Engineer: A loop lysine of the target, a predicted kinase from Acetobacteraceae, meets a glutamate, a tryptophan and a phenylalanine of the starting nanobody.

The target is: MSSLFSSNPKSLRIIGDVHGDWHAFKHAVHTNHFIIQLGDLVDYGAESGKVMALMLKVIEEKRGLFLIGNHDRKLGLVLKGHKPRIDNALNETIEQINSHHDKELPEKIIHALEQAPAWIVLKKLIFVHAGFHTRMLTEQPPLNPLAQINPLLSRALYGETSNKLYKSGYPVRKLKWVNHIPEGYTLYCGHDCRSTDGRPWVRKGYAGGTAIFMDTGASKGGHLSWVDITL

The starting binder is: DVQLVESGGGLVQPGGSLRLSCAASGFFSLISEMGWFRQAPGKEREFIGSIWIPGGQKFYAVSEKGRFTISRDNSKNTLYLQMNSLRPEDTAVYYCAALVLTLGQWTGYWGQGTLVTVSS

Co-folded model of the target and the binder:
């Protein structure tokens, strides 16, 4: 059994959205903590190919893993030959990957995305890219998140949308799912950029659980954020 | 909790082949490694090989490389061990094992084992 261990981490490093910020990501993965990256490794930044290659190396070395984000999934679908709507950010990401010196990088990315979990539950910790549903506490994530999307996978990738507005005119209850996190649970997610100063945003829900928003605007005018927690 | 059940053991002639299966149930986390060990009578338990689930990387004991192949069914929580060119010294109880990150520690789980006998 001990020969299977590459590490026995006593702590985790939880990393929010990266969006091609290779320099910041290189610094963030320089750690002895076991890495859980919350998705959205690609798009917007100049070095999404290098970010993906570095994440793959972290996985190969058994030092961490990533959850699939909505930008990562869309990249995976395009690399497999599907034709979703492609914006300028995704076009730039594809160019960055294709110009990378490792000509096997596109296939390695597809393989990694096909195996990336959409959520992870570890005792009272929940890791997901965008949003929570109570079924995530009892159901395994899809084995291949690039396969057919369903409501639960959609919640993990995109969170909640509301078509109702506050008196201020902003959408109501985009974060209604926070209120369903049970007491004693702490959830880490990205996707919703709620601060740009590198300090994650914390919200407690009505059921007593807590959500920590780790998207602090990497490559979008903010910073890449991480939090170290002791287990 | 994780439960592992091996199957596919039995009697095989020298030079033959055998495929072992390990069905896993109760997994709630993909942060895990699964592998195969064996224990011959009077010997210590010996590592054969493993797969790191998050990335699918495989690791083999040096002495077993080339004859034994580990694979995983992506649609099921099932691990396989393909054993070729079997020899009498491969006679052992074969164990499936999983190492899962729980409670901030790696926790090990073992199956009950399946007997492989290589004999004329």
């Amino acid at each position: 059994m001990s020969s299977l261990f590459s590490s026995n981490p006593k702590s985790l490093r939880i990393i929010g959205d990266v969006h091609g910020d290779w320099h910041a990501f290189k610094h963030a993965v320089h750690t002895n903590h076991f890495i859980i990256q919350l998705g959205d490794l690609v798009d917007y930044g100049a070095e999404s190919g290098k970010v993906m290659a570095l994440m793959l190396k972290v996985i190969e070395e058994k030092r961490g893993l990533f959850l699939i984000g909505n930008h990562d999934r869309k990249l995976g679908l395009v690399l497999k030959g599907h034709k979703p709507r492609i914006d300028n950010a995704l076009n730039e990401t594809i160019e960055q990957i294709n110009s990378h010196h490792d000509k096997e990088l596109p296939e390695k990315i597809i393989h990694a995305l096909e195996q990336a979990p959409a959520w992870i539950v570890l005792k009272k910790l929940i890791f997901v890219h965008a949003g929570f549903h109570t079924r995530m506490l009892t159901e395994q994530p899809p084995l291949n998140p690039l396969a057919q999307i369903n409501p639960l996978l959609s919640r993990a990738l995109y969170g909640e949308t509301s078509n109702k507005l506050y008196k201020s005119g902003y959408p109501v209850r985009k974060l209604k799912w926070v209120n369903h996190i049970p007491e004693g649970y702490t959830l880490y997610c990205g996707h919703d950029c709620r601060s740009t100063d590198g300090r994650p945003w914390v919200r407690k829900g009505y059921a007593g659980g807590t959500a920590i928003f780790m998207d602090t605007g990497a490559s979008k005018g903010g910073h890449l954020s991480w939090v170290d927690i002791t287990l | 909790d994780v439960q592992l059940v091996e199957s596919g053991g039995g009697l095989v002639q020298p030079g033959g082949s055998l495929r072992l299966s390990c069905a896993a149930s109760g997994f709630f986390s993909l942060i895990s490694e699964m592998g195969w060990f064996r224990q011959a009578p009077g010997k210590e338990r010996e590592f054969i090989g493993s797969i790191w689930i998050p990335g699918g990387q495989k690791f083999y004991a040096v002495s077993e490389k080339g004859r034994f192949t580990i694979s995983r069914d992506n649609s099921k929580n099932t691990l396989y061990l393909q054993m070729n060119s079997l020899r009498p010294e491969d006679t052992a109880v074969y164990y499936c094992a999983a190492l899962v990150l729980t409670l901030g520690q790696w926790t090990g789980y073992w199956g009950q084992g399946t007997l492989v006998t290589v004999s004329s």

Analyst: That lysine is K62, numbering each chain sequentially rather than by an antibody scheme. All structures and outcomes here are computed predictions, unconfirmed by experiment.

Engineer: In the binder's CDR2, W52 rests against target F34 and K62 and hydrogen-bonds to the I59 backbone. What does W52E do?

Analyst: Predicted affinity decreases, and the variant has no reliable placement. Glutamate probably cannot replace the indole's broad face or its hydrogen-bond donor.

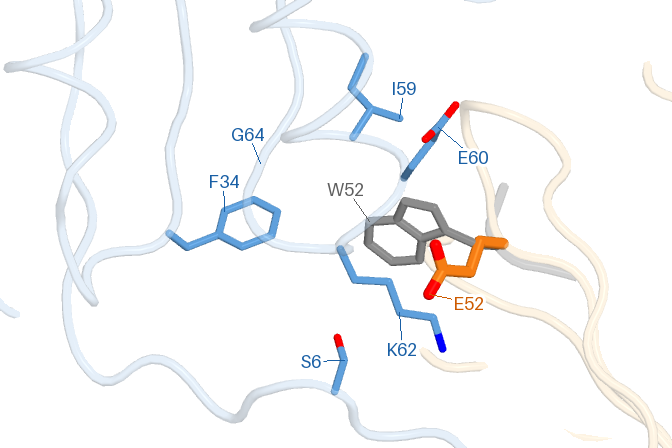
W52E is overlaid on the earlier pose, with the old side chain gray, the new one orange, and target residues including F34, I59 and K62 blue. In every panel, a dashed line is a polar contact in that particular model; some don't hold up in repeat predictions, and the text doesn't count them.

Engineer: T102 in CDR3 has no consistent target partner. What about T102F?

Analyst: It ranks lower. The modelled pose is uncertain, so contacts cannot explain why.

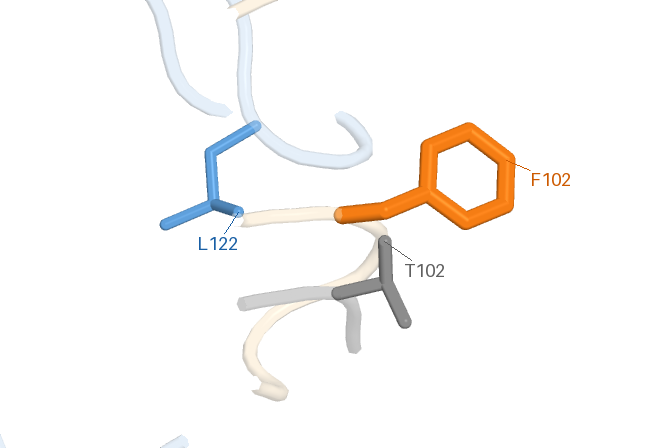
T102F is shown with target L122.

Engineer: F28 in CDR1 grazes target V121, T138 and Q140. How does F28W fare?

Analyst: Computed binding goes down. No dependable pose emerges, though the larger ring may be hard to accommodate here.

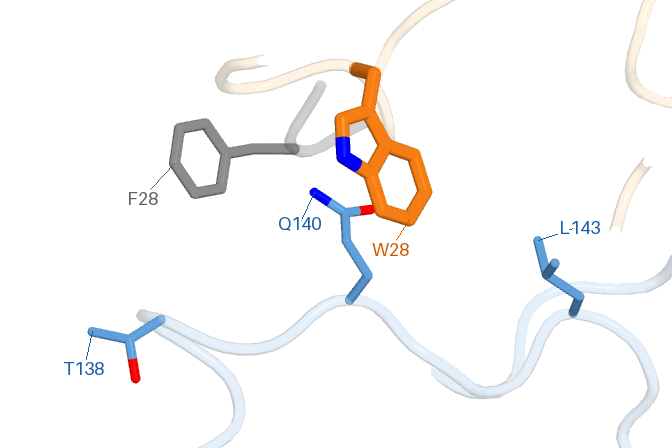
F28W is overlaid on the earlier pose beside target T138, Q140 and L143.

Engineer: And W52S, back at the tryptophan touching target F34, I59 and K62?

Analyst: It is predicted to be harmful, and the binder's position becomes unclear. Serine is presumably too short to reach those partners.

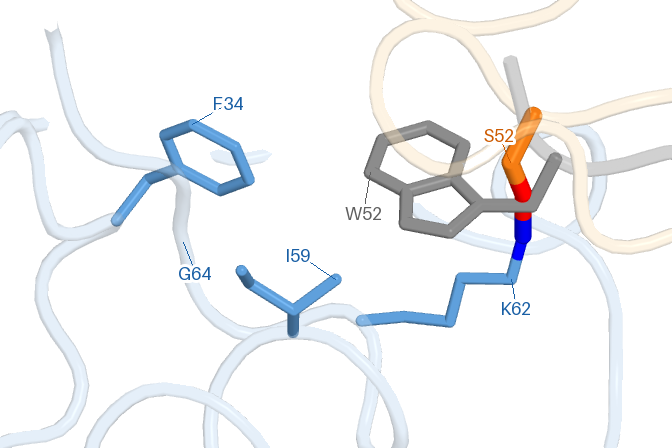
W52S appears with target F34, I59 and K62.

Engineer: S32 in CDR1 makes no lasting contact with the target. What follows from S32L?

Analyst: Predicted affinity increases, and this variant becomes the incumbent, the design on which the next replacement is made. L32 only brushes target L65. A nonpolar side chain may suit that neighbour, but so light a contact explains little.

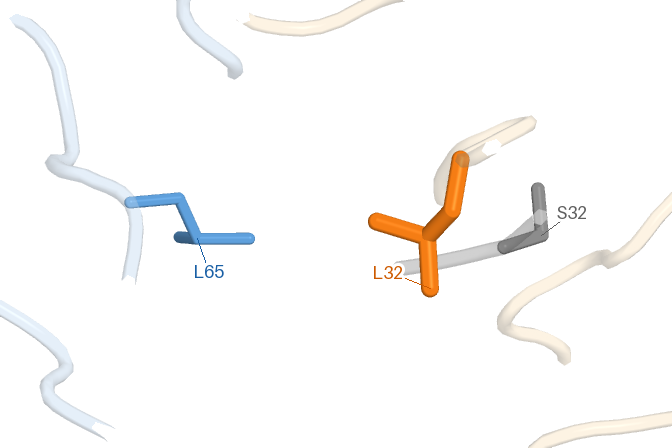
S32L is shown beside target L65.

Engineer: Binder S29 lightly touches target V121 and P141. What does S29L change?

Analyst: Computed binding stays about level, so serine remains. L29 sits more fully against both residues and binder F28 reaches target L143, but binder L101 leaves target L122. These changes may cancel out.

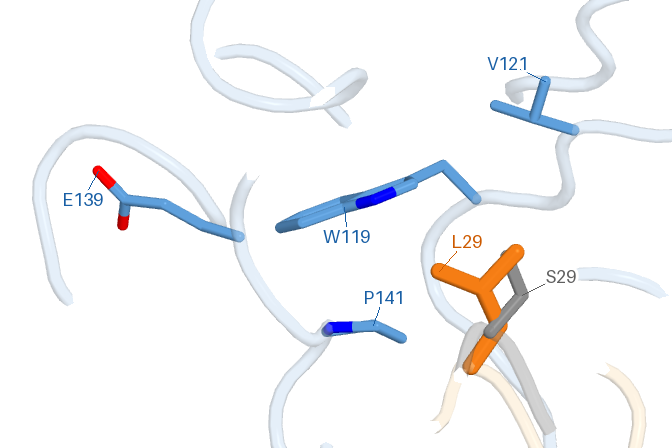
S29L appears with target W119, V121 and P141.

Engineer: In the incumbent, F28 lies against target Q140. How about F28I?

Analyst: It is predicted to be harmless, without a gain, and is not kept. I28 meets the nonpolar target residues V121 and L137, while binder W106 adds a backbone hydrogen bond to target N8. Taken with F28W, this suggests that the position tolerates a smaller hydrophobic group better than a larger one.

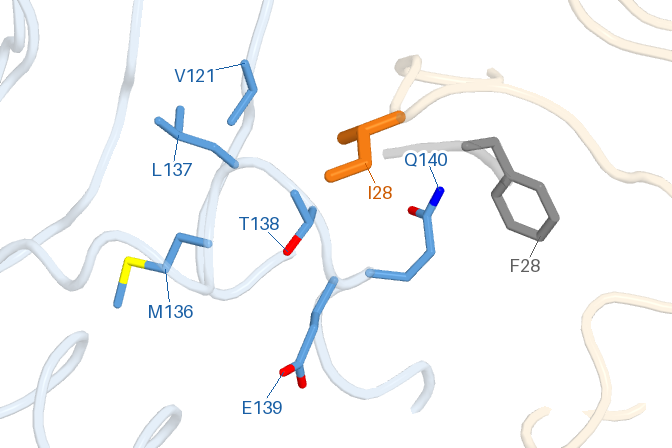
F28I is shown with target V121, L137 and Q140.

Engineer: G56 in CDR2 hydrogen-bonds through its backbone to target H111. What happens with G56T?

Analyst: It ranks about the same, so glycine stays. T56 bonds to target E60 through both backbone and side chain and leans on H111, while binder S29 gains target I120. Trading one polar partner for another apparently brings little.

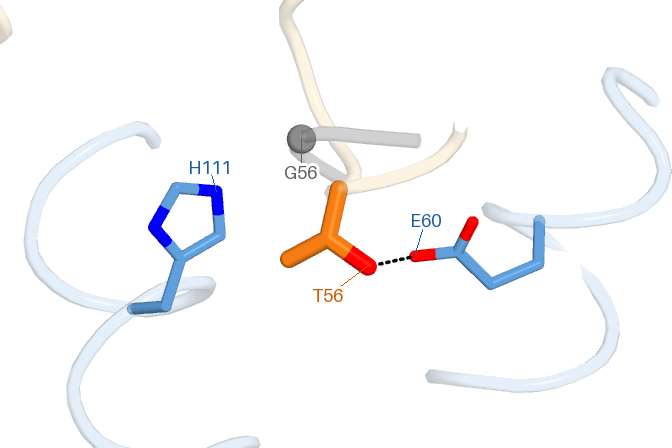
G56T appears with target E60 and H111.

Engineer: G104 in CDR3 skims target L122 and K123. And G104N?

Analyst: Computed binding goes up sharply, making this the incumbent. N104 itself hardly touches K123, but binder L103 gains a backbone-to-backbone hydrogen bond with it. Binder W106 takes over target L122 from binder L101, and binder S29 meets target I120. The benefit is probably indirect, with asparagine, less flexible than glycine, favoring a loop shape that fits the end of this target strand.

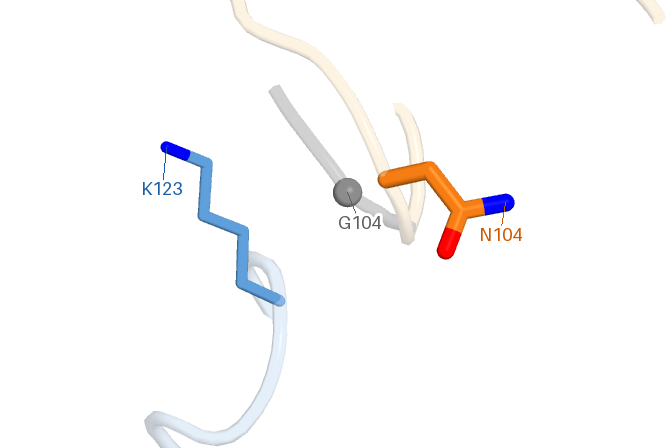
G104N is shown beside target K123.

Engineer: Binder M34 only just reaches target L4. What does M34V do?

Analyst: It is predicted to impair binding. V34 still grazes L4, but binder F27, S29 and W106 lose their packing with target Q140, I120 and L122 respectively, although binder L101 regains L122. Methionine may support the binding loops from within.

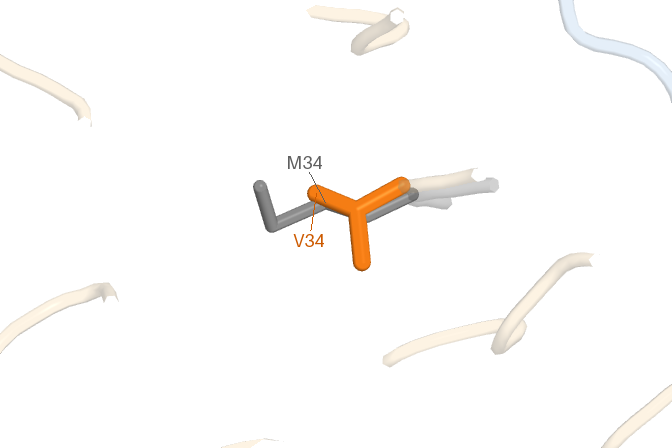
M34V is shown with no target residue near enough to draw.

Engineer: W106 in CDR3 now lies against target N8, P9, F34 and L122. How does W106F compare?

Analyst: Predicted affinity decreases. F106 keeps the first three and makes a backbone hydrogen bond to N8, but loses L122. The smaller ring seems unable to span the whole patch.

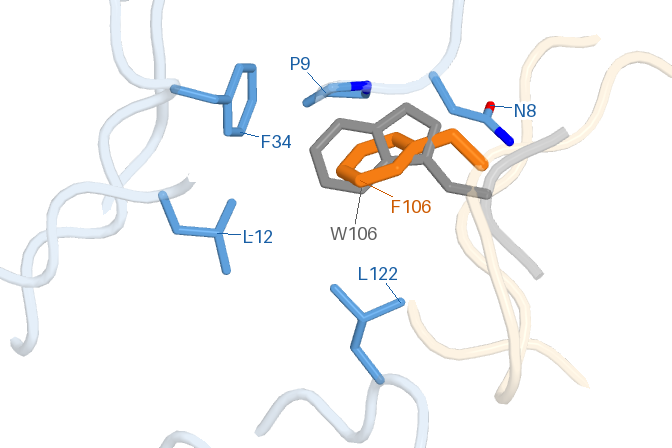
W106F appears with target N8, P9, F34 and L122.

Engineer: The incumbent's W52 contacts target I59 and K62, still bonding to the I59 backbone. What about W52R?

Analyst: It ranks far lower, with no trustworthy pose. A positive charge beside K62 may be unfavorable, but since glutamate and serine also lose ground, the likely common cause is the missing indole.

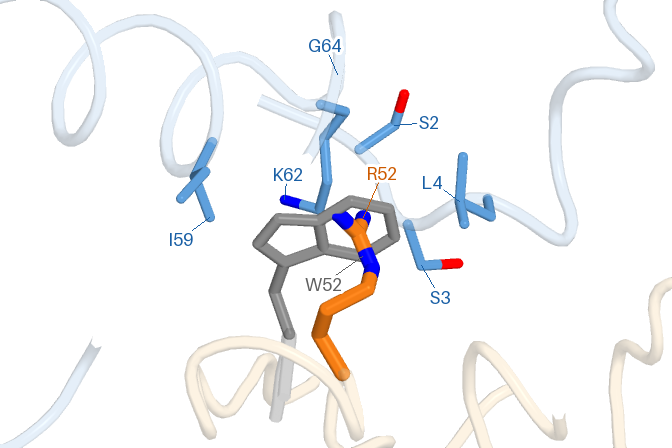
W52R is shown with target L4, I59 and K62.

Engineer: And W106Y, replacing the ring that spans target N8, P9, F34 and L122?

Analyst: Computed binding goes down steeply. Y106 retains only N8, and the pose shifts. Binder S29 loses target I120 and V121, and binder L30 slides from target P117 to I120, while binder F28 and P54 pick up target T138 and L65. Since phenylalanine costs less, the hydroxyl probably fits this largely nonpolar patch poorly.

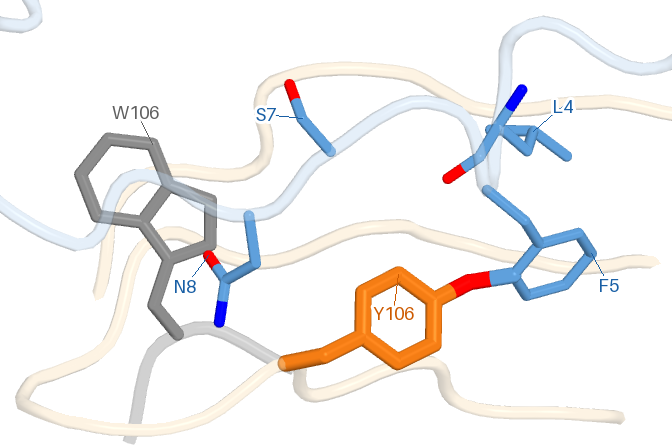
W106Y is shown near target L4, F5 and N8, with the old binder laid onto the new pose.

Engineer: Binder L103 touches target V121 and pairs backbones with K123. What comes of L103F?

Analyst: It is predicted to be helpful and is carried forward. F103 keeps both interactions and extends to target L137, so the ring plausibly covers more hydrophobic surface. Elsewhere, binder E33 and W106 gain hydrogen bonds to target S3 and N8, and framework F47 meets target S2.

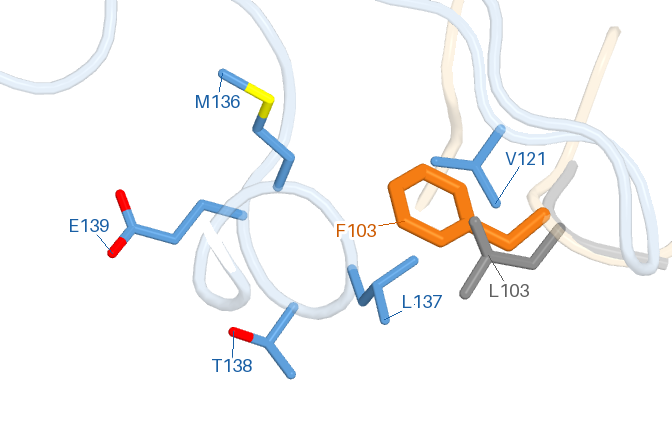
L103F appears with target V121, M136 and L137.

Engineer: E33 in CDR1 forms a salt bridge with target K62, hydrogen-bonds to S2, S3 and the L4 backbone, and nestles against S2 and L4. What does E33W do?

Analyst: Predicted affinity decreases greatly. W33 contacts only target F5, the binder shifts, and its F27 loses target T138, E139 and Q140. Tryptophan has neither the carboxylate's charge nor its acceptors, which likely tie the target's N-terminal segment and K62 to the binder.

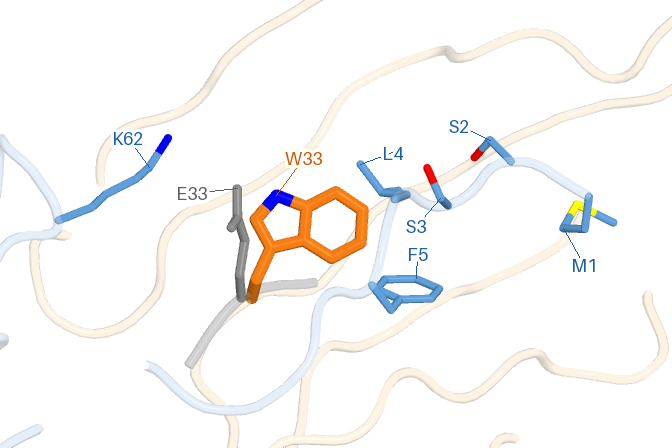
E33W is shown with target S2, S3, L4, F5 and K62.

Engineer: F59 in CDR2 also lies against target K62. How does F59V rank?

Analyst: About the same, so the incumbent stands. V59 has no stable partner and binder F47 loses target S2, while binder Q57 gains a hydrogen bond to the target's E60 backbone. Either the ring contributes little or that bond compensates.

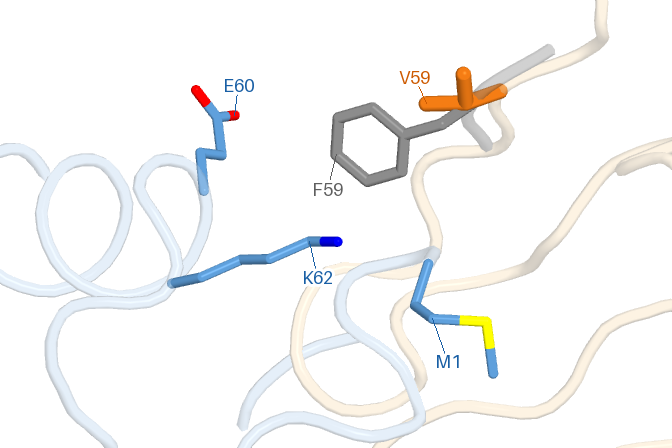
F59V appears with target M1, E60 and K62.

Engineer: Which design ranks highest overall?

Analyst: S32L+G104N+L103F, which ranks far higher than the start and has a confidently predicted interface.

Its sequence is: DVQLVESGGGLVQPGGSLRLSCAASGFFSLILEMGWFRQAPGKEREFIGSIWIPGGQKFYAVSEKGRFTISRDNSKNTLYLQMNSLRPEDTAVYYCAALVLTFNQWTGYWGQGTLVTVSS

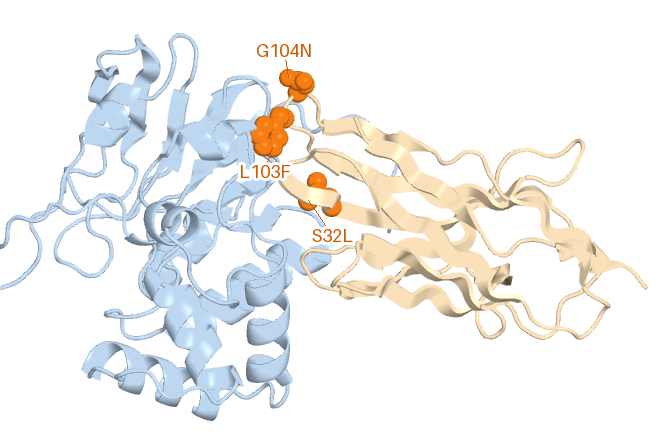
The final complex has the target pale blue, the binder pale orange, and the side chains that differ from the start as orange spheres.

Engineer: What does this target want from a binder?

Analyst: The predictions favor three anchors on the binder: E33 for the target's K62 and N-terminal segment, W52 for I59 and K62, and W106 across N8, P9, F34 and L122. In CDR3 they prefer phenylalanine at 103, covering target V121 and L137, and asparagine at 104, which may encourage backbone pairing with K123. Leucine is preferred to serine at binder position 32, despite little direct contact.

Binder positions 28, 29, 56 and 59 show some latitude, and extra contacts there need not improve computed binding. The predictions argue against replacing either anchoring tryptophan, putting tryptophan at 28 or 33 or phenylalanine at 102, and shortening the binder's M34 to valine.